# Reading the interface of a minibinder for a bacterial nucleotidyltransferase

The target is a bacterial protein classed as a nucleotidyltransferase. The site is a helical surface where aromatic and aliphatic side chains lie among charged and polar ones.

Target sequence: MSREWALFFQDIIDCCAKILNFTSGMTREQFEADALHYDATVWNVSLIGEAAKNIPEEVQKQLPAIPWRKLIGMRNKLSHGYFGVDNDILWNVIQDEIPKLVHEMQRIQRECPQLFHSDSPS

Starting binder, 69 residues: EAEREREIVMILMMIVMEEIEEVEARDDDDAEDSKEAYYLFKAKLFLMELYIRVVEEEEEERRRRRRRR

Folding the sequences together gives this model.
């Protein structure tokens, strides 16, 4: 069985995959016009931030390739302003940050699997 | 039917959103509250995905009716 925080780590990966699936093959205009997929994508970004808050700071320090502070703060940045969400920031997150994040997190699972089990010494 | 399912899912999402707002309104830094918010966000996301599937099924049913004449 994985460590409890490893479940949150996997949930971040799952959220990234859902975001990429919801936006696959869409232009920005198509995405912004699709209220259902847009809203679900925004909530996946929020869940990423909440999951990251539940990963202990000592674990975050061991994994500096992941931009933990950016992930945790992303919900607040996206919820900025009168209309709730900044679409320029959201689109950049989907196109640039989400693919990089899932790639990096999957790499860590492959290269450091012992980190995700309860008898890990460090 | 799909329309009743959509209405039920929407009501459930509103209930979950009210719970999220109550948790977020607490002046509380407890780790258990952070996990509570996390699971509520996850529940909201599940319902949103369910809502998408229901809407897609409604659209497919309408297409089938048009194709039948």
């Amino acid at each position: 069985m994985s460590r409890e925080w490893a479940l949150f780590f996997q949930d971040i990966i799952d959220c990234c995959a859902k975001i990429l699936n919801f936006t696959s093959g869409m232009t920005r205009e198509q995405f912004e016009a699709d209220a259902l997929h847009y809203d679900a994508t925004v909530w996946n970004v929020s869940l990423i931030g909440e999951a990251a808050k539940n990963i202990p700071e000592e674990v975050q320090k061991q994994l500096p390739a992941i931009p933990w502070r950016k992930l945790i703060g992303m919900r607040n940045k996206l919820s900025h302003g009168y209309f709730g969400v900044d679409n320029d920031i959201l689109w950049n997150v989907i196109q640039d940050e989400i693919p990089k994040l899932v790639h990096e997190m999957q790499r860590i699972q492959r290269e450091c699997p012992q980190l995700f089990h309860s008898d890990s010494p460090s | 039917e799909a329309e009743r399912e959509r209405e039920i899912v929407m009501i459930l999402m509103m209930i979950v959103m009210e719970e999220i707002e109550e948790v977020e309104a607490r002046d509380d830094d407890d780790a258990e509250d952070s996990k509570e918010a996390y699971y509520l966000f996850k529940a909201k996301l599940f319902l949103m995905e369910l809502y998408i599937r229901v809407v897609e099924e409604e659209e497919e049913e309408r297409r089938r009716r048009r194709r039948r004449r």

The binder lays its second helix along the site, from K35 near the target's E4 to V55 against the target's L36. Its first helix also reaches the target's W43. All structures and binding effects described here are computed predictions, and none is a measurement. Every change is made in the binder, and each mutant is built on the running best and compared with it.

## 1. I20V and K42P

With I20V and K42P, predicted affinity falls sharply. In the starting binder, I20 rests on the target's W43, while K42 forms a salt bridge with the target's D11 and touches L47. The mutant has no reliable modelled placement. Proline removes the charge and tends to disrupt a helix, making it the likelier culprit, though the shorter valine may contribute. Neither change is kept.

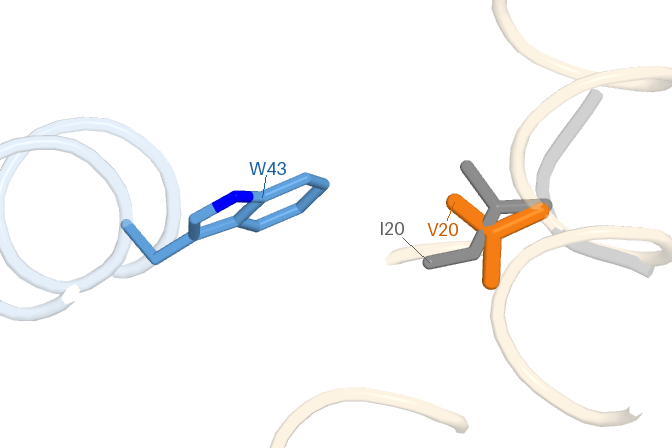
I20V is overlaid on the earlier pose beside target W43, with the old side chain gray, the new one orange and target residues blue. Each close-up shows one of several predicted models, with close polar atoms joined by dashes; the description keeps to bonds found in a majority of the models.

## 2. L45S

L45S is predicted to strengthen binding. Leucine in the second helix lies against the target's N44, whereas serine hydrogen bonds to both N44 and K18. A small hydroxyl group plausibly suits these polar neighbours better than a hydrocarbon does.

The interface also adjusts elsewhere. Binder F41 gains a backbone hydrogen bond with target W43, and binder K42 settles against D11. In the first helix, M17 leaves W43, and E24 loses both its salt bridge with target R75 and its unfavourable closeness to target E50. This mutant becomes the running best.

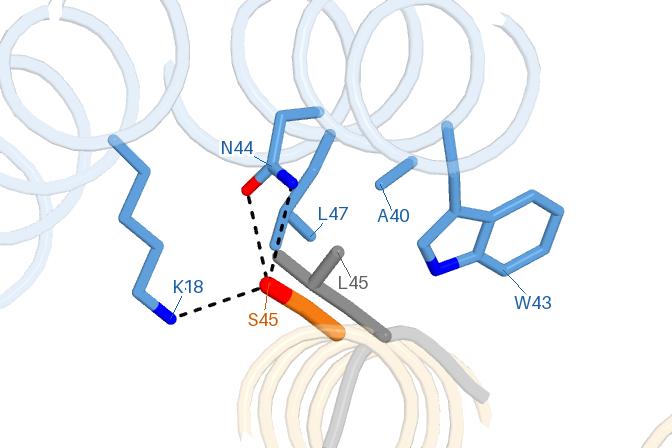
L45S is shown with target K18, A40, W43, N44 and L47.

## 3. Y38V and I52F

Combining Y38V with I52F brings a large fall in predicted affinity. Binder Y38 spans the target's F8, D11, L47, E50 and A51 and hydrogen bonds to D11. Further along the helix, I52 meets the target's F22, L36 and H37. Valine may leave the first patch underfilled and phenylalanine may crowd the second, but the modelled complex is too uncertain to tell. The running best stands.

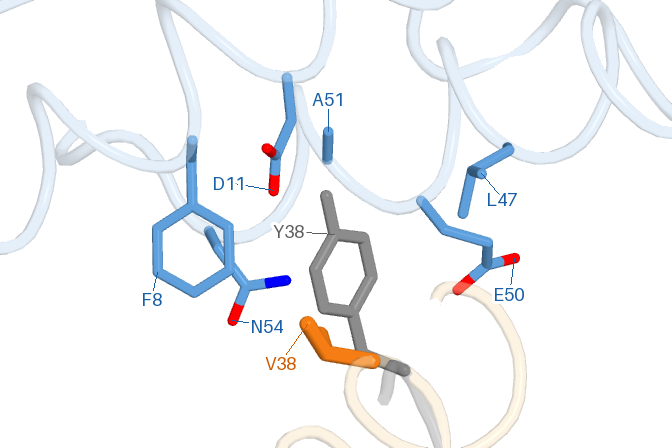
Y38V is laid onto the earlier pose among target F8, D11, L47, E50, A51 and N54.

## 4. F41E and K44R

F41E and K44R together are predicted to weaken binding greatly. Binder F41 lies against the target's W43 and E50, and binder K44 also leans on W43. No dependable pose emerges for the mutant. Glutamate would replace a nonpolar ring with a negative charge near E50, which looks more disruptive than exchanging one basic residue for another. Both changes are dropped.

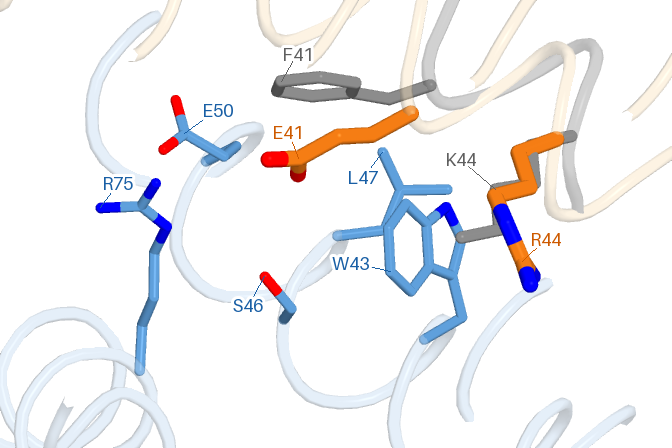
F41E and K44R appear with target W43, S46, L47, E50 and R75.

## 5. Y38H and S45V

Predicted affinity falls steeply with Y38H and S45V. Histidine offers a smaller, more polar ring to the patch around the target's F8 and L47. Valine lacks the hydroxyl through which S45 bonds to the target's K18 and N44. Either could be costly, and the mutant cannot be placed well enough to inspect. The running best retains Y38 and S45.

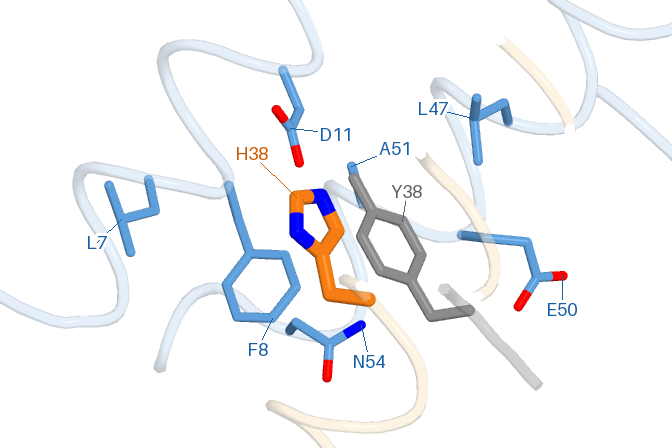
Y38H is superimposed on the earlier pose with target L7, F8, D11, L47, E50, A51 and N54.

## 6. F41Y and E49D

The pair F41Y and E49D is predicted to weaken binding. Tyrosine preserves the contacts of F41 with the target's W43 and E50, including the backbone hydrogen bond. Aspartate keeps the salt bridge of E49 with the target's K18 but no longer nestles against K18 and F22. That lost packing may explain the decline, although an effect of the added tyrosine hydroxyl cannot be excluded. The mutant is set aside.

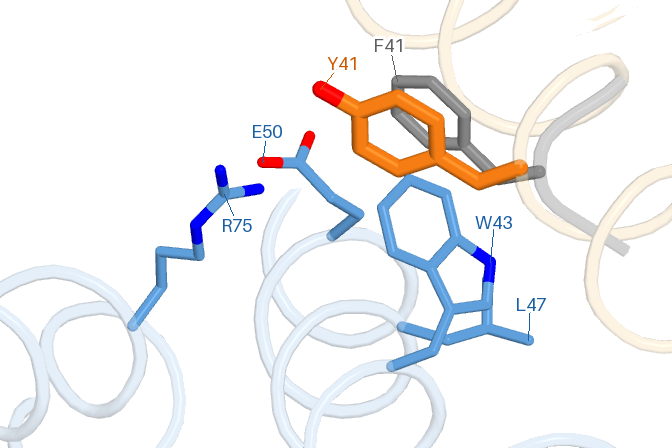
F41Y is shown beside target W43, L47, E50 and R75.

## 7. F41M and F46D

Predicted affinity rises with F41M and F46D. Methionine keeps the contacts with the target's W43 and E50 and also reaches L47, perhaps because its flexible chain follows the surface. Binder F46 only grazes the target's K18, whereas aspartate forms a salt bridge with it. Binder E49 loses its own bridge to K18, so the lysine effectively changes partners. The gain belongs to the pair, and both changes enter the running best.

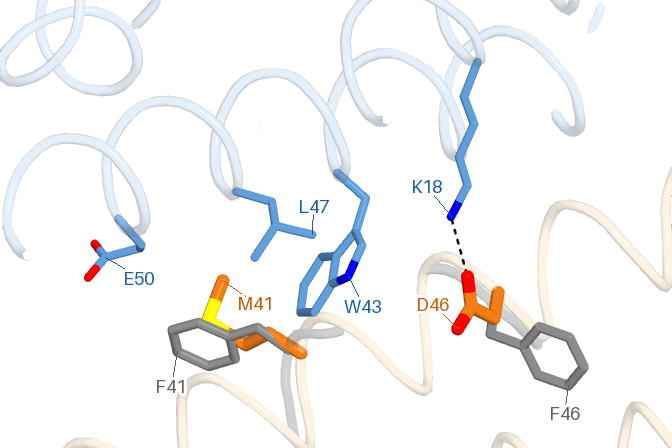
F41M and F46D are drawn with target K18, W43, L47 and E50.

## 8. Y38H and K42E

Y38H with K42E is predicted to weaken binding severely, and the binder's position becomes uncertain. Both original residues engage the target's D11, Y38 by a hydrogen bond and K42 by a salt bridge. Glutamate would set like charges together, while histidine may cover the nearby nonpolar surface poorly. Y38H has not been tried alone, so its share is unknown. Neither change carries forward.

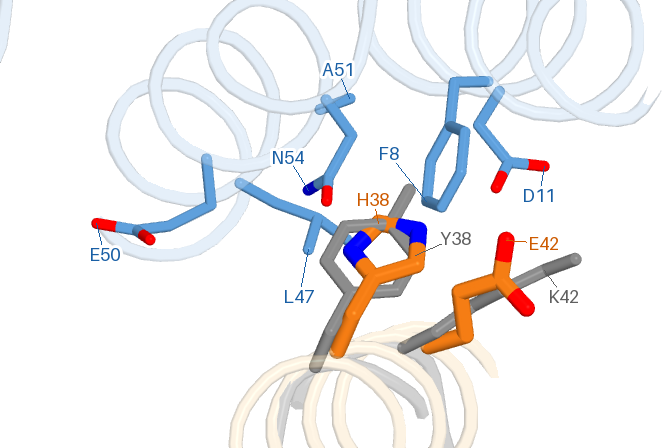
Y38H and K42E are overlaid on the earlier pose near target F8, D11, L47, E50, A51 and N54.

## 9. K35Y and K44A

K35Y and K44A leave predicted affinity about the same. Binder position 35 trades a salt bridge with the target's E4 for ring contacts with F8 and N54. Alanine at 44 still touches the target's W43, while binder M48 loses contact with D39. The new packing may offset the losses, or none of these contacts may matter much. The running best is unchanged.

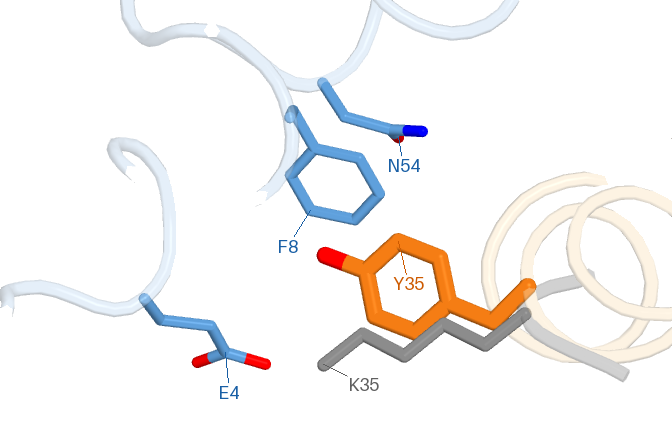
K35Y is shown with target E4, F8 and N54.

## 10. E49Y and Y51H

With E49Y and Y51H, predicted affinity falls. Tyrosine at 49 meets the target's K18 and F22 as glutamate does, and histidine at 51 stays on the target's L36. Since the partners are the same, the contacts do not explain the result. Removing a negative charge near K18 and putting a more polar ring on L36 are both possible costs. The pair is discarded.

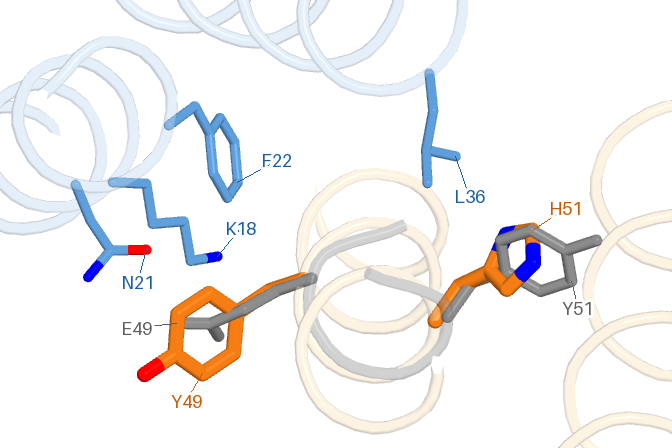
E49Y and Y51H appear alongside target K18, N21, F22 and L36.

## 11. D46A and M48Q

Little happens to predicted binding with D46A and M48Q. Alanine gives up the salt bridge with the target's K18, but binder E49 regains that bridge while losing its packing against the lysine. The two acidic positions therefore seem able to cover for each other. Glutamine at 48 holds on to the target's A40 and W43 but not D39. The running best keeps D46 and M48.

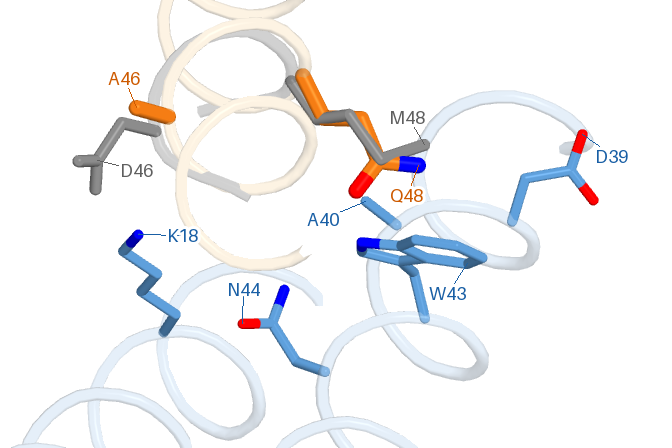
M48Q and D46A are shown with target K18, D39, A40, W43 and N44.

## 12. Y38F and Y39E

Y38F and Y39E have no clear effect on predicted affinity. Phenylalanine loses the hydrogen bond to the target's D11 yet covers F8, D11, L47, E50 and A51. Binder Y39 merely brushes the target's F8, and glutamate there makes no lasting contact. Alongside the valine and histidine mutants, this suggests that the large ring at 38 matters more than its hydroxyl. Neither change is adopted.

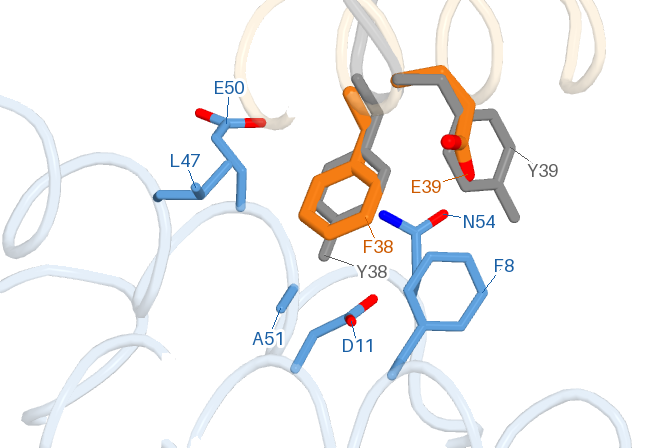
Y38F and Y39E are drawn near target F8, D11, L47, E50, A51 and N54.

## 13. K42R and D46E

Predicted affinity holds steady with K42R and D46E. Arginine maintains the salt bridge with the target's D11 and lies against L47 instead of D11, so either basic residue seems to serve. Glutamate at 46 hardly reaches the target's K18, a reminder that preserving a charge need not preserve a salt bridge. The running best stays as it is.

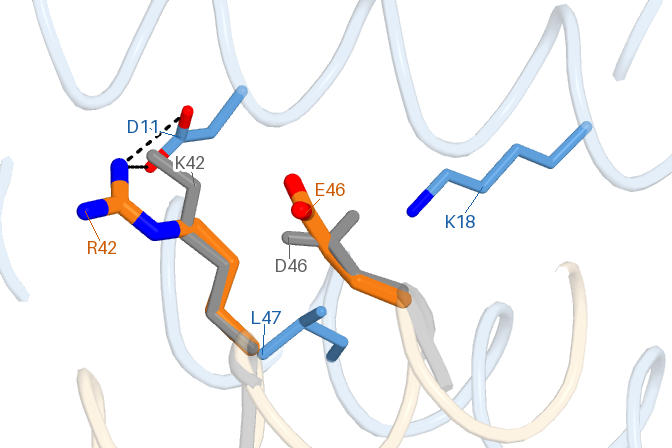
K42R and D46E are shown with target D11, K18 and L47.

## 14. A37K and K44Y

A37K together with K44Y is predicted to strengthen binding. Binder position 37 has no consistent target contact before or after, and position 44 rests on the target's W43 as either lysine or tyrosine. The contacts thus offer no clear explanation. Tyrosine might fit the tryptophan ring better, or K37 might act indirectly through the binder's helix or charge. This mutant becomes the running best.

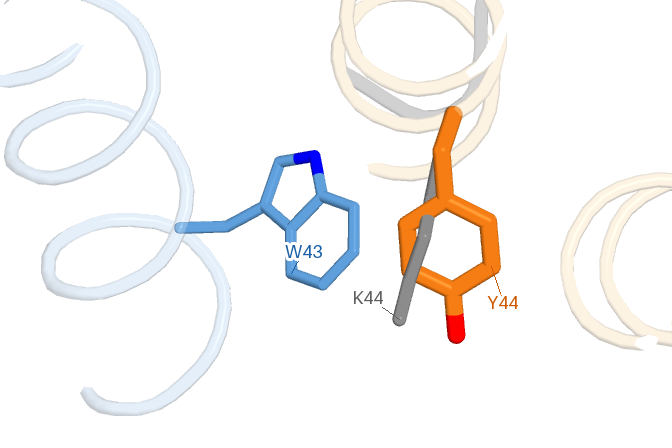
K44Y is shown against target W43.

## 15. M48Q and E49A

M48Q and E49A leave predicted binding essentially level. Glutamine again touches the target's A40 and W43 without D39. Alanine at 49 keeps the target's F22 but loses K18, and binder V55 slips off the target's L36. These contacts appear dispensable here, perhaps because binder S45 and D46 remain to engage K18. The changes are not retained.

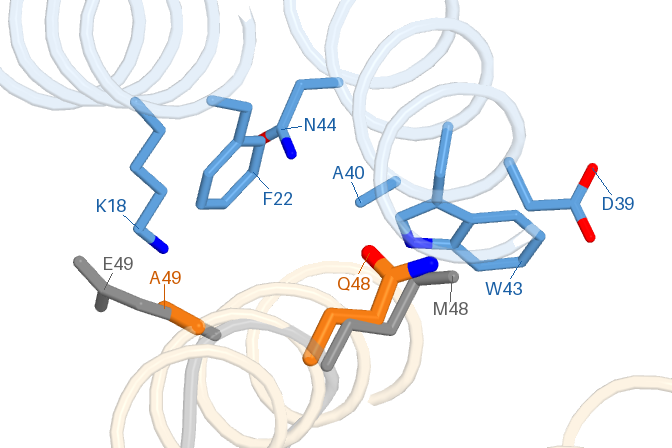
M48Q and E49A appear with target K18, F22, D39, A40, W43 and N44.

## 16. Y44E and Y51L

With Y44E and Y51L, predicted affinity scarcely moves. Glutamate still lies on the target's W43 and leucine on L36, although binder M48 loses D39. Neither position appears to require an aromatic ring, which cautions against crediting the previous gain to Y44 alone. The running best remains in place.

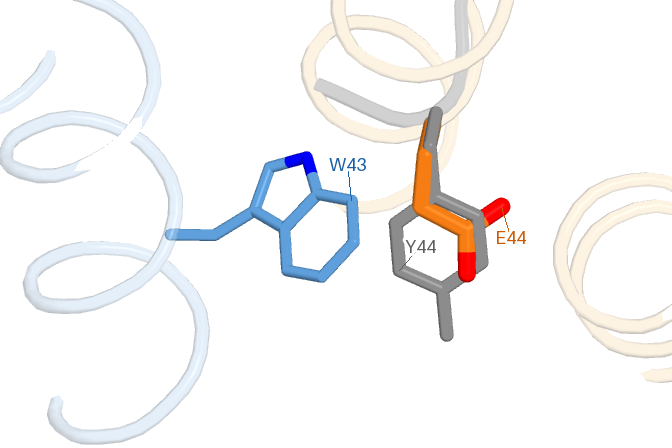
Y44E is shown next to target W43.

## What this target wants from a binder

The best design overall is mutant 14, which carries A37K, F41M, K44Y, L45S and F46D. Its modelled interface is confident, and its predicted binding is much stronger than that of the starting binder.

Final sequence: EAEREREIVMILMMIVMEEIEEVEARDDDDAEDSKEKYYLMKAYSDLMELYIRVVEEEEEERRRRRRRR

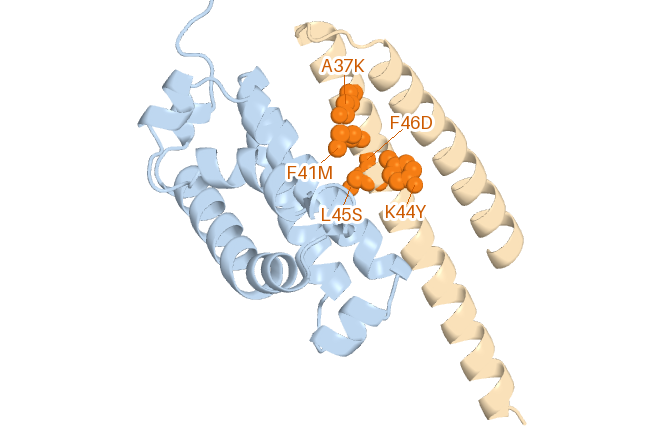
The final complex shows the target in pale blue and the binder in pale orange, with side chains that differ from the start as orange spheres.

The predictions favor an intact second helix with its main contacts at binder positions 38, 41, 42 and 45. Position 38 suits tyrosine or phenylalanine over the target's F8, L47 and A51. Position 41 suits a nonpolar side chain against W43, with methionine also reaching L47. Lysine or arginine at 42 complements the target's D11. Serine at 45, the only change tested alone, bonds to the target's K18 and N44, and an acid at binder position 46 or 49 can pair with K18.

Binder M17, I20, Y44 and M48 surround the target's W43, while Y51, I52 and V55 cover L36. Positions 35, 44 and 48 accept varied chemistry in the combinations tried, and 51 accepts leucine.

The predictions argue against smaller residues at 38, an acid at 41, proline or an acid at 42, and valine in place of S45. More tentatively, they discourage added bulk at 52 and the pairs F41Y with E49D and E49Y with Y51H. All these cautions come from paired changes, so the blame on any single residue remains an inference.